# Designing a minibinder against a bacterial GGDEF domain-containing protein

Target sequence: MRKQLVELNQENIRLIRLLQETNVRLLQDTLTGIPNRLAYEEWLQQEFQRWIRFGNPLTFLIWDIDHFKQINDQYGHATGDLVLRNIASQLAGRIRSTDFVARFGGEEFVMLLPGADIEAALQLANQIRVGIAEFDNAEMNIPVTISCGLTDFQPGDSPQSVFDRADRALYQAKREGRNRCTTG

Starting minibinder: SRRFLLLLLFKFYLVVKNGKFSEETVDEFRDYISEFLDEEDQEIGNAVIDNVEKYGPDSLLFILEKIL

Predicted structure:
């Protein structure tokens, strides 16, 4: 049975043709369906320029799934993939439409929160972290926790300096026992 | 600019697909379009949003699933 197309809407046809000239799949993480690292780099470039121009609060977060290698080793990579999809869904489901989340690497995710100062971002990060820790995925039946490092953009920052500061905060969160969010 | 337009539309698509479509969402994406895109890409982005408002959010899913 054929889906009802909006009746040969000439605007839909024009938009499809125009958008087909580019490759949106380059911006999507195929496992989780959220934006990938390339998409994050593109989003960051624009938000950084906005921050330079207007100075409204902007907070950056790095997330890393605790003990992810052990999950793969003990339960297999199919279970690890379920964990990744579940974590991505929970991160994306708890942010506003103007916020940004992407899978940055194997078990790492990044967020940008425009308009959030560091205290508001920490509160949100802890709410997300606790929700992940309390989530009981019947398919995995495995407790999973996540750690986060976060920092706000400050005068004189580059994207690289913000990333490095958040990454050091994440390292500290892991060294202090994991399952926590640390500001840098 | 064109890549950022696609990224905006991809985010909008995910919002619609997850059932979070609202007039507030539309306004936020129009603000991003006006703020970050050149005139040509603004025209395209606004045409997509106009289509969503006229025909409903399923029109966005239809358009973008043809290219994803």
């Amino acid at each position: 049975m054929r889906k009802q197309l909006v009746e040969l809407n000439q605007e839909n046809i024009r938009l499809i043709r125009l958008l087909q000239e580019t490759n949106v799949r380059l911006l999507q993480d195929t496992l989780t369906g959220i934006p990938n690292r390339l998409a994050y780099e593109e989003w960051l470039q624009q938000e950084f320029q906005r921050w330079i121009r207007f100075g409204n609060p902007l907070t950056f977060l790095i997330w890393d799934i605790d003990h992810f290698k052990q999950i793969n080793d003990q339960y297999g990579h199919a279970t690890g993939d379920l964990v990744l999809r579940n974590i991505a869904s929970q991160l994306a489901g708890r942010i506003r439409s103007t916020d940004f989340v992407a899978r940055f690497g194997g078990e790492e995710f990044v967020m940008l929160l425009p308009g959030a100062d560091i205290e508001a971002a920490l509160q949100l990060a802890n709410q997300i972290r606790v929700g992940i820790a309390e989530f009981d995925n019947a398919e995995m039946n495995i407790p999973v926790t996540i750690s986060c490092g976060l920092t706000d953009f400050q005068p004189g920052d580059s994207p690289q300096s913000v990333f490095d500061r958040a990454d050091r905060a994440l390292y500290q969160a892991k060294r202090e026992g994991r399952n926590r969010c640390t500001t840098g | 600019s064109r890549r950022f337009l696609l990224l905006l539309l991809f985010k909008f698509y995910l919002v619609v697909k997850n059932g979070k479509f609202s007039e507030e969402t539309v306004d936020e994406f129009r603000d991003y379009i006006s703020e970050f895109l050149d005139e040509e890409d603004q025209e395209i982005g606004n045409a997509v949003i106009d289509n969503v408002e006229k025909y409903g959010p399923d029109s966005l899913l239809f358009i973008l699933e043809k290219i994803l």

All structures and binding outcomes here come from computational prediction, not from measurement.

## Round 1

What happens when the starting binder takes R to G at position 3, K to R at position 20 and L to K at position 68?

Prediction: The modelled interaction gets weaker, so the starting design remains the parent. In helix 1, G3 hardly reaches target L27 and E42, where R3 packed. At the C-terminus, K68 keeps a backbone hydrogen bond to target R25 but stops packing against V24. Loop residue R20 adds a hydrogen bond to the backbone of target I95 alongside that to G93, but the lost packing may outweigh it.

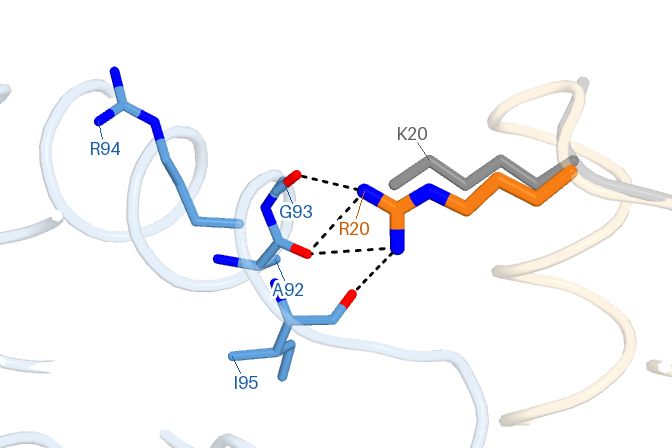
K to R at position 20 near target G93 and I95, with the old side chain gray, the new one orange and target residues blue. In every panel, a dashed line is a polar contact in that particular model; only those that persist from model to model count as bonds in the text.

## Round 2

How does the binder fare with L to A at position 6, V to W at position 15 and L to I at position 61?

Prediction: It is far superior by the score and becomes the parent. In helix 1, V15 touched only target S97, whereas the broad ring of W15 lies against the loop of I95, R96 and S97. A6 gives up target L19 but keeps T22 and V24. Position 61 has no lasting target contact either way. Wider coverage of the loop is a plausible reason, although no mutation is isolated.

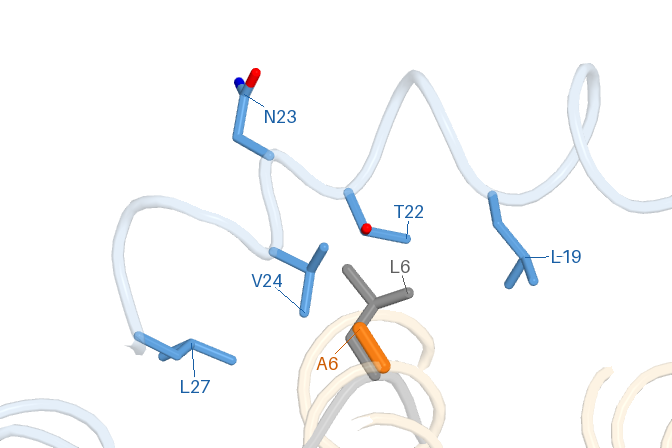
L to A at position 6, beside target L19, T22 and V24.

## Round 3

What follows from R to M at position 2, A to V at position 6 and L to F at position 68?

Prediction: Binding is predicted to be greatly impaired, and the parent stays. M2 only grazes target T22, against which R2 packed. F68 holds on to target V24 but loses its packing and backbone hydrogen bond with R25. V6 regains target L19, so touching more residues is no guarantee of a better design. The harm could come from any of these mutations.

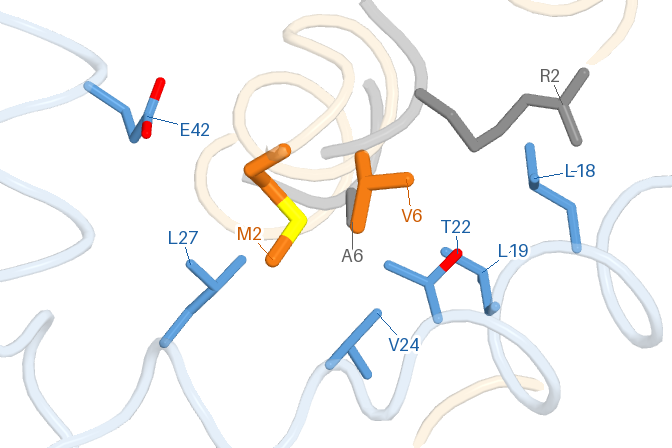
A to V at position 6 and R to M at position 2, with target L19, T22 and V24.

## Round 4

What about F to Q at position 10, F to Y at position 29 and L to I at position 68?

Prediction: The modelled interaction gets much weaker, and the set is dropped. From helix 1, F10 spread across target V24, L27, Q28, I34 and P35. Q10 hydrogen-bonds to the L27 backbone but loses V24 and I34, probably a poor trade on this largely nonpolar patch. I68 also lets go of target R25, while position 29 remains at the fringe of S97.

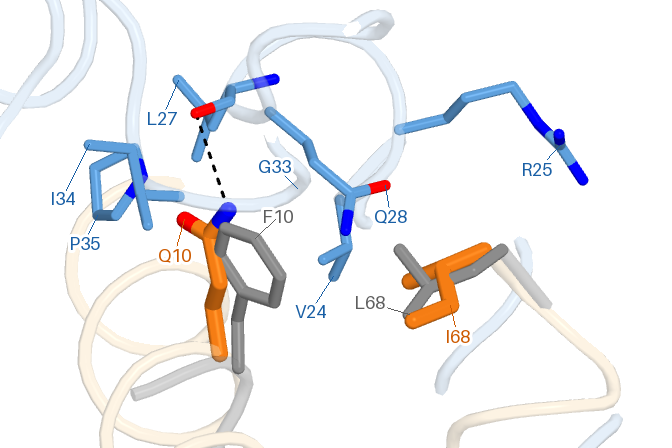
F to Q at position 10 and L to I at position 68, with target V24, R25, L27, I34 and P35.

## Round 5

Does L to M at position 68, on its own, make a difference?

Prediction: The mutation is predicted to be tolerated, with no real gain, so L68 stays. M68 preserves the packing on target V24 and the backbone hydrogen bond to R25, though packing on R25 and binder I67's hydrogen bond to it disappear. Flexible, nonpolar methionine seems an adequate substitute for leucine here.

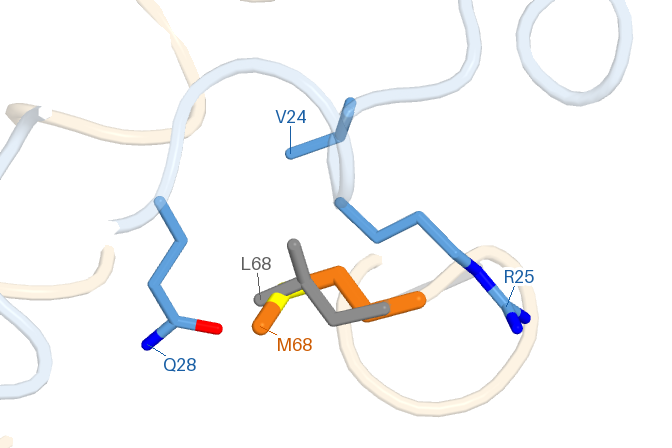
L to M at position 68, near target V24, R25 and Q28.

## Round 6

What is the effect of K to L at position 20, E to K at position 28 and E to I at position 35?

Prediction: The result is inferior by the score and is set aside. L20 cannot supply the hydrogen bonds that K20 made to the backbone of target A92 and G93. In helix 2, K28 still rests on target T98 but loses the hydrogen bond to S97, and I35 forfeits the salt bridge with R50. Each mutation removes a polar link, and any of those losses might matter.

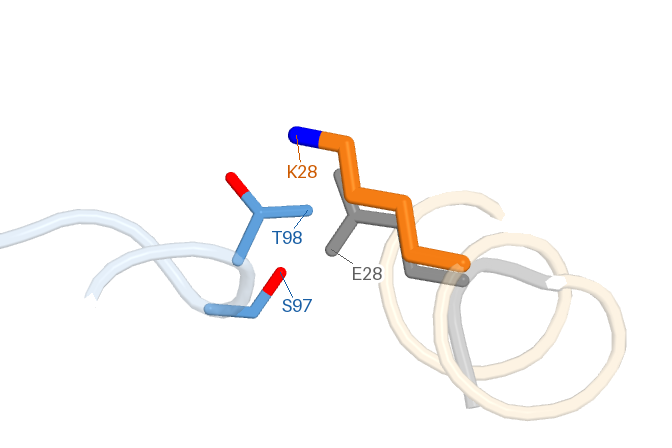
E to K at position 28, beside target S97 and T98.

## Round 7

What does L to F at position 9, in helix 1, do?

Prediction: The modelled interaction is essentially unchanged, and the parent keeps L9. The leucine packed against target L19, while the phenylalanine meets L15 and L18 instead. Exchanging one nonpolar contact for another along this target helix appears to be an even trade.

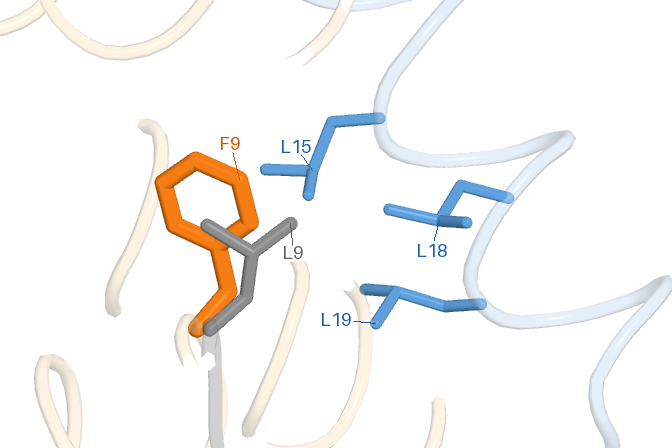
L to F at position 9, with target L15, L18 and L19.

## Round 8

And one residue earlier, with L to K at position 8?

Prediction: This is predicted to be damaging and is not kept. Both side chains pack against target W43, so the local contacts alone do not explain the result. A charged residue may cover the indole ring less well than leucine does. Elsewhere, binder R3 loses target E42 and binder F36 loses target Q46.

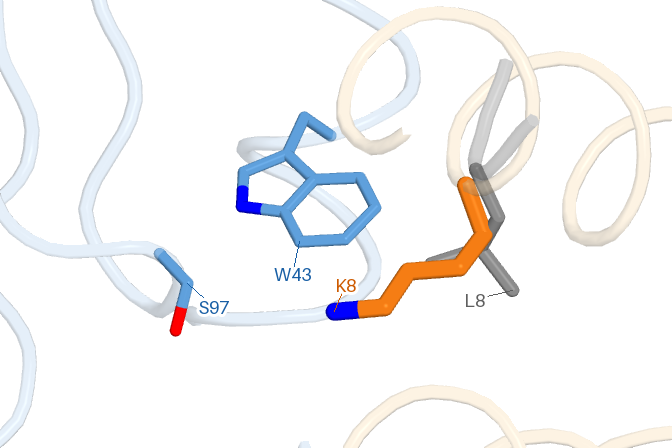
L to K at position 8, near target W43 and S97.

## Round 9

What comes of E to D at position 28?

Prediction: The mutation is predicted to be advantageous and enters the parent. Like E28, D28 hydrogen-bonds to target S97 and packs on T98, but it also packs against S97. The shorter acid may fit this loop more snugly, with less flexibility to give up on binding.

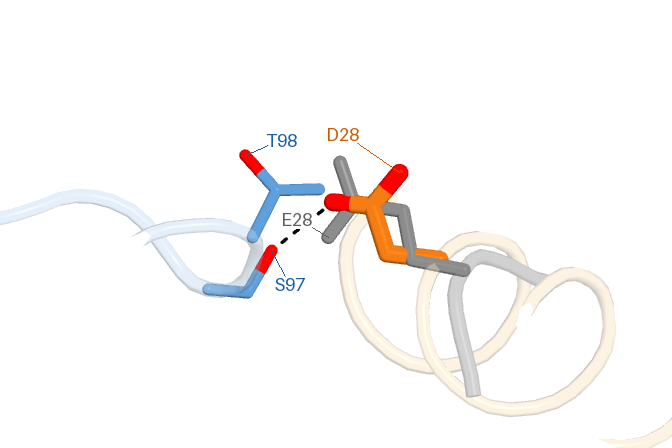
E to D at position 28, beside target S97 and T98.

## Round 10

Do F to D at position 21, Y to N at position 55 and I to V at position 67 change the picture?

Prediction: The design is about level with the parent by the score, so the parent stands. Positions 21 and 55 lack persistent target contacts before and after. In helix 4, V67 keeps the packing of I67 on target I16 and L19 and adds Q20. The nonpolar contact survives, which may explain the indifference.

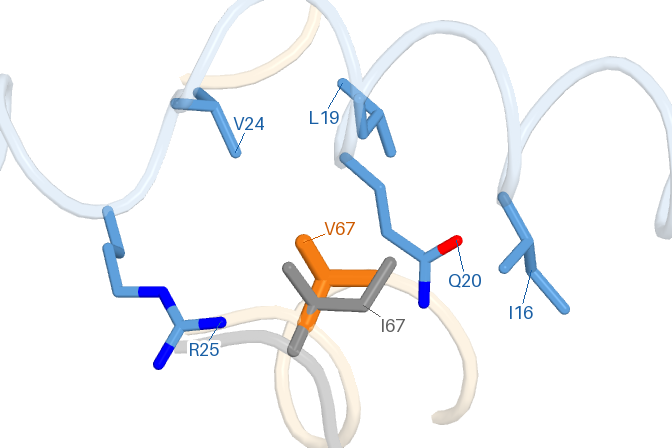
I to V at position 67, with target I16, L19 and Q20.

## Round 11

How does Y to D at position 32, in helix 2, turn out?

Prediction: The modelled interaction weakens, and Y32 is retained. The tyrosine packs against target W43, E47 and T98, and hydrogen-bonds to E47, R50 and the T98 backbone. D32 offers only a salt bridge with target R50, while binder E35 loses its own bridge to that arginine. A relocated charge pair apparently cannot replace a ring that both packs and hydrogen-bonds.

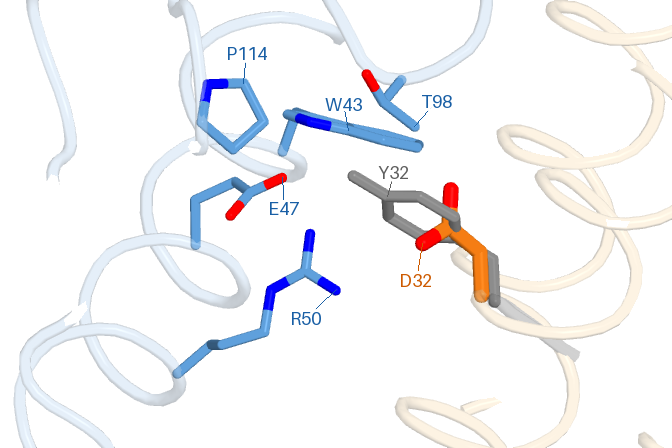
Y to D at position 32, among target W43, E47, R50 and T98.

## Round 12

What should we expect from K to Q at position 11, in helix 1?

Prediction: It is predicted to impair binding, so the parent keeps K11. Q11 still packs on target W43 and F100, but the hydrogen bonds to the backbone of S97 and D99 vanish. Lysine seems suited to both jobs: its carbon chain lies against the aromatic rings while its charged tip reaches backbone carbonyls.

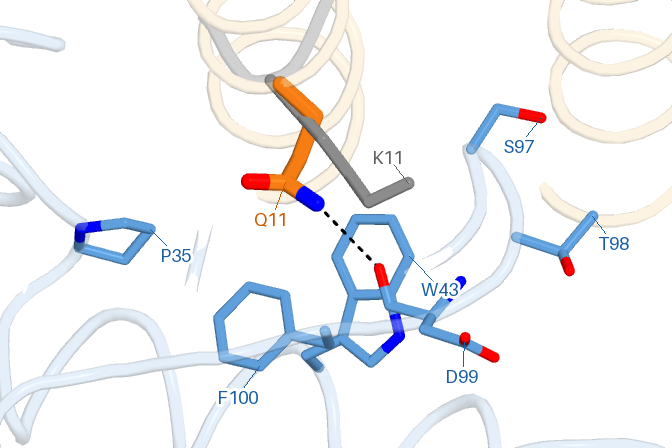
K to Q at position 11, with target W43, S97, D99 and F100.

## Round 13

Where does T to V at position 25, in helix 2, lead?

Prediction: The modelled interaction gets stronger, and V25 is carried forward. These similarly shaped residues both pack on target S97, so the direct contact says little. Binder W15 regains its contact with target I95, lost in round 9. Replacing a hydroxyl with a methyl may steady the helix and help seat the binder against that loop.

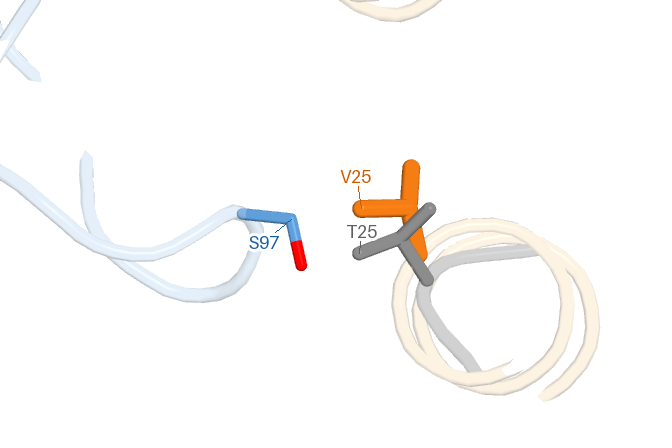
T to V at position 25, next to target S97.

## Round 14

What happens with L to Q at position 60, in helix 4?

Prediction: The variant is inferior by the score, and L60 stays. L60 only brushes target L15, and Q60 only brushes N12, which hardly accounts for the result. Further away, binder R2 and L5 lose target L18 and binder K11 loses target F100, while other contacts form. The leucine may help hold the binder's helices in position.

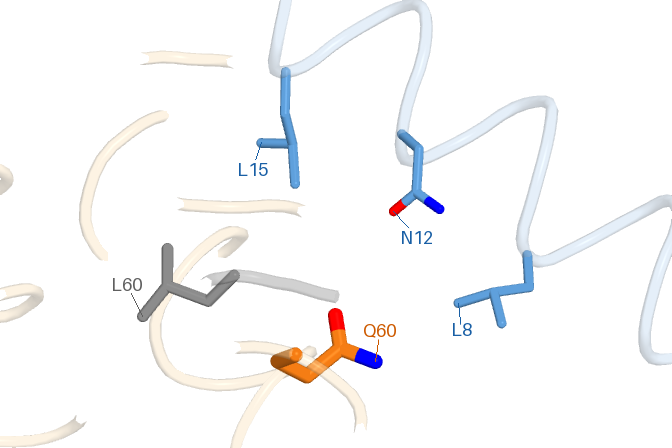
L to Q at position 60, near target L8, N12 and L15.

## Round 15

Does Y to E at position 55, in helix 3, matter?

Prediction: It is predicted to be tolerated, without benefit, and is not adopted. Y55 packs on target L8 in this parent, whereas E55 has no lasting contact. Binder N51 also releases target L8 and E11. Together with round 10, this suggests that this edge of the interface contributes little.

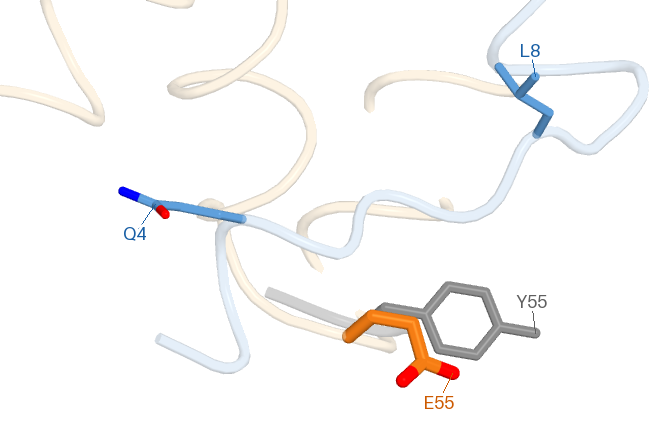
Y to E at position 55, with target Q4 and L8.

## Round 16

What results from N to A at position 18, D to E at position 58 and I to V at position 67?

Prediction: The modelled interaction holds roughly steady, and the parent is unchanged. Positions 18 and 58 stay clear of the target. V67 keeps target L19 and picks up Q20, but loses I16 and the backbone hydrogen bond to R25. As in round 10, either branched nonpolar residue appears to serve.

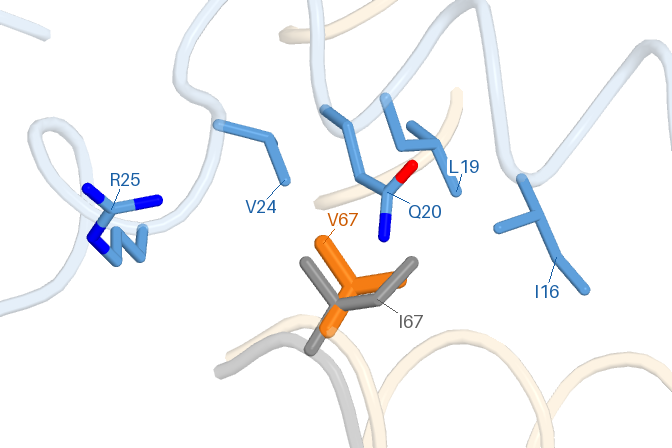
I to V at position 67, with target I16, L19, Q20 and R25.

## Round 17

How do A to L at position 6, F to Y at position 10 and W to Y at position 15 fare together?

Prediction: They are predicted to be severely damaging and are discarded. L6 trades target V24 for L19. Y10 hydrogen-bonds to the backbone of target G33 and touches V24, but leaves L27 and P35. Y15 hydrogen-bonds to the backbone of target I95 and S97 but stops packing on I95. The new hydrogen bonds may not repay the lost nonpolar packing, though the blame cannot be assigned.

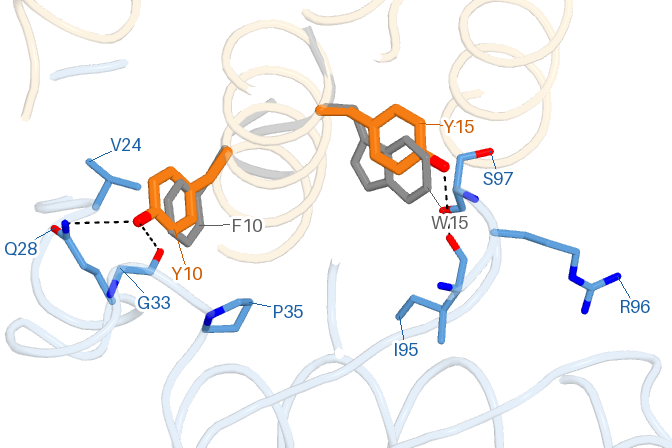
F to Y at position 10 and W to Y at position 15, with target G33, P35, I95 and S97.

## Round 18

What of L to E at position 7, F to L at position 10 and F to V at position 29?

Prediction: The design is far inferior by the score, and the parent stays. In helix 1, L7 sits among target L27, A39, E42, W43 and F100. E7 loses F100 and brings a negative charge close to E42, probably a costly arrangement in a mostly nonpolar pocket. L10 gains target V24 but misses P35, and V29 loses a faint contact with S97. These changes may also contribute.

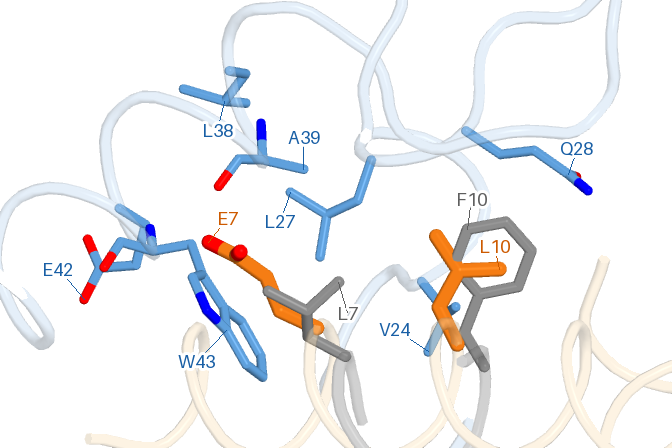
L to E at position 7 and F to L at position 10, with target L27, A39, E42 and W43.

## What this target wants from a binder

The best design comes from round 13 and carries A6, W15, V25, D28 and I61. It is far superior to the start by the score, and its predicted interface is confident.

Final sequence: SRRFLALLLFKFYLWVKNGKFSEEVVDDFRDYISEFLDEEDQEIGNAVIDNVEKYGPDSLIFILEKIL

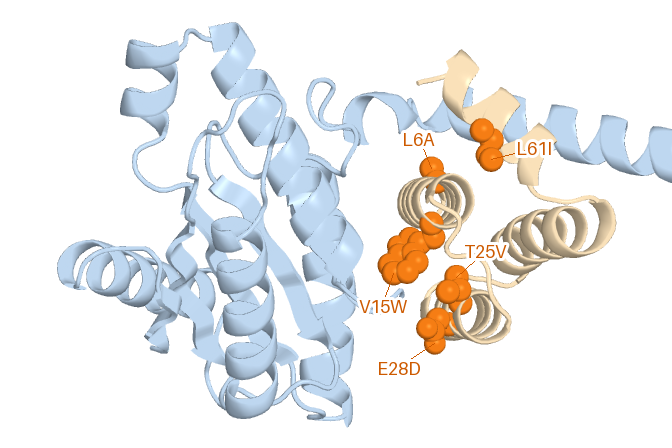
The final complex, with the target pale blue, the binder pale orange and side chains that differ from the start as orange spheres.

In helix 1, the predictions favor nonpolar L7 and L8 against target W43, and K11 reaching past W43 and F100 to the backbone of S97 and D99. They also favor F10 against target L27 and P35, a small residue at position 6, and W15 across target I95 to S97, although these were only tested in combinations.

In helix 2, the predictions favor nonpolar V25 and the short acid D28 at target S97, and Y32 joining target W43, E47, R50 and T98. Binder K20 and E35 supply further polar links, to target G93 and R50. Toward the C-terminus, leucine is preferred to glutamine at position 60, while I or V at 67 and L or M at 68 cover target L19 and V24. Positions 9 and 55 appear forgiving.

The predictions argue against putting charges at positions 7 and 8, giving up aromatic packing for a polar contact, and removing the hydrogen bonds of K11.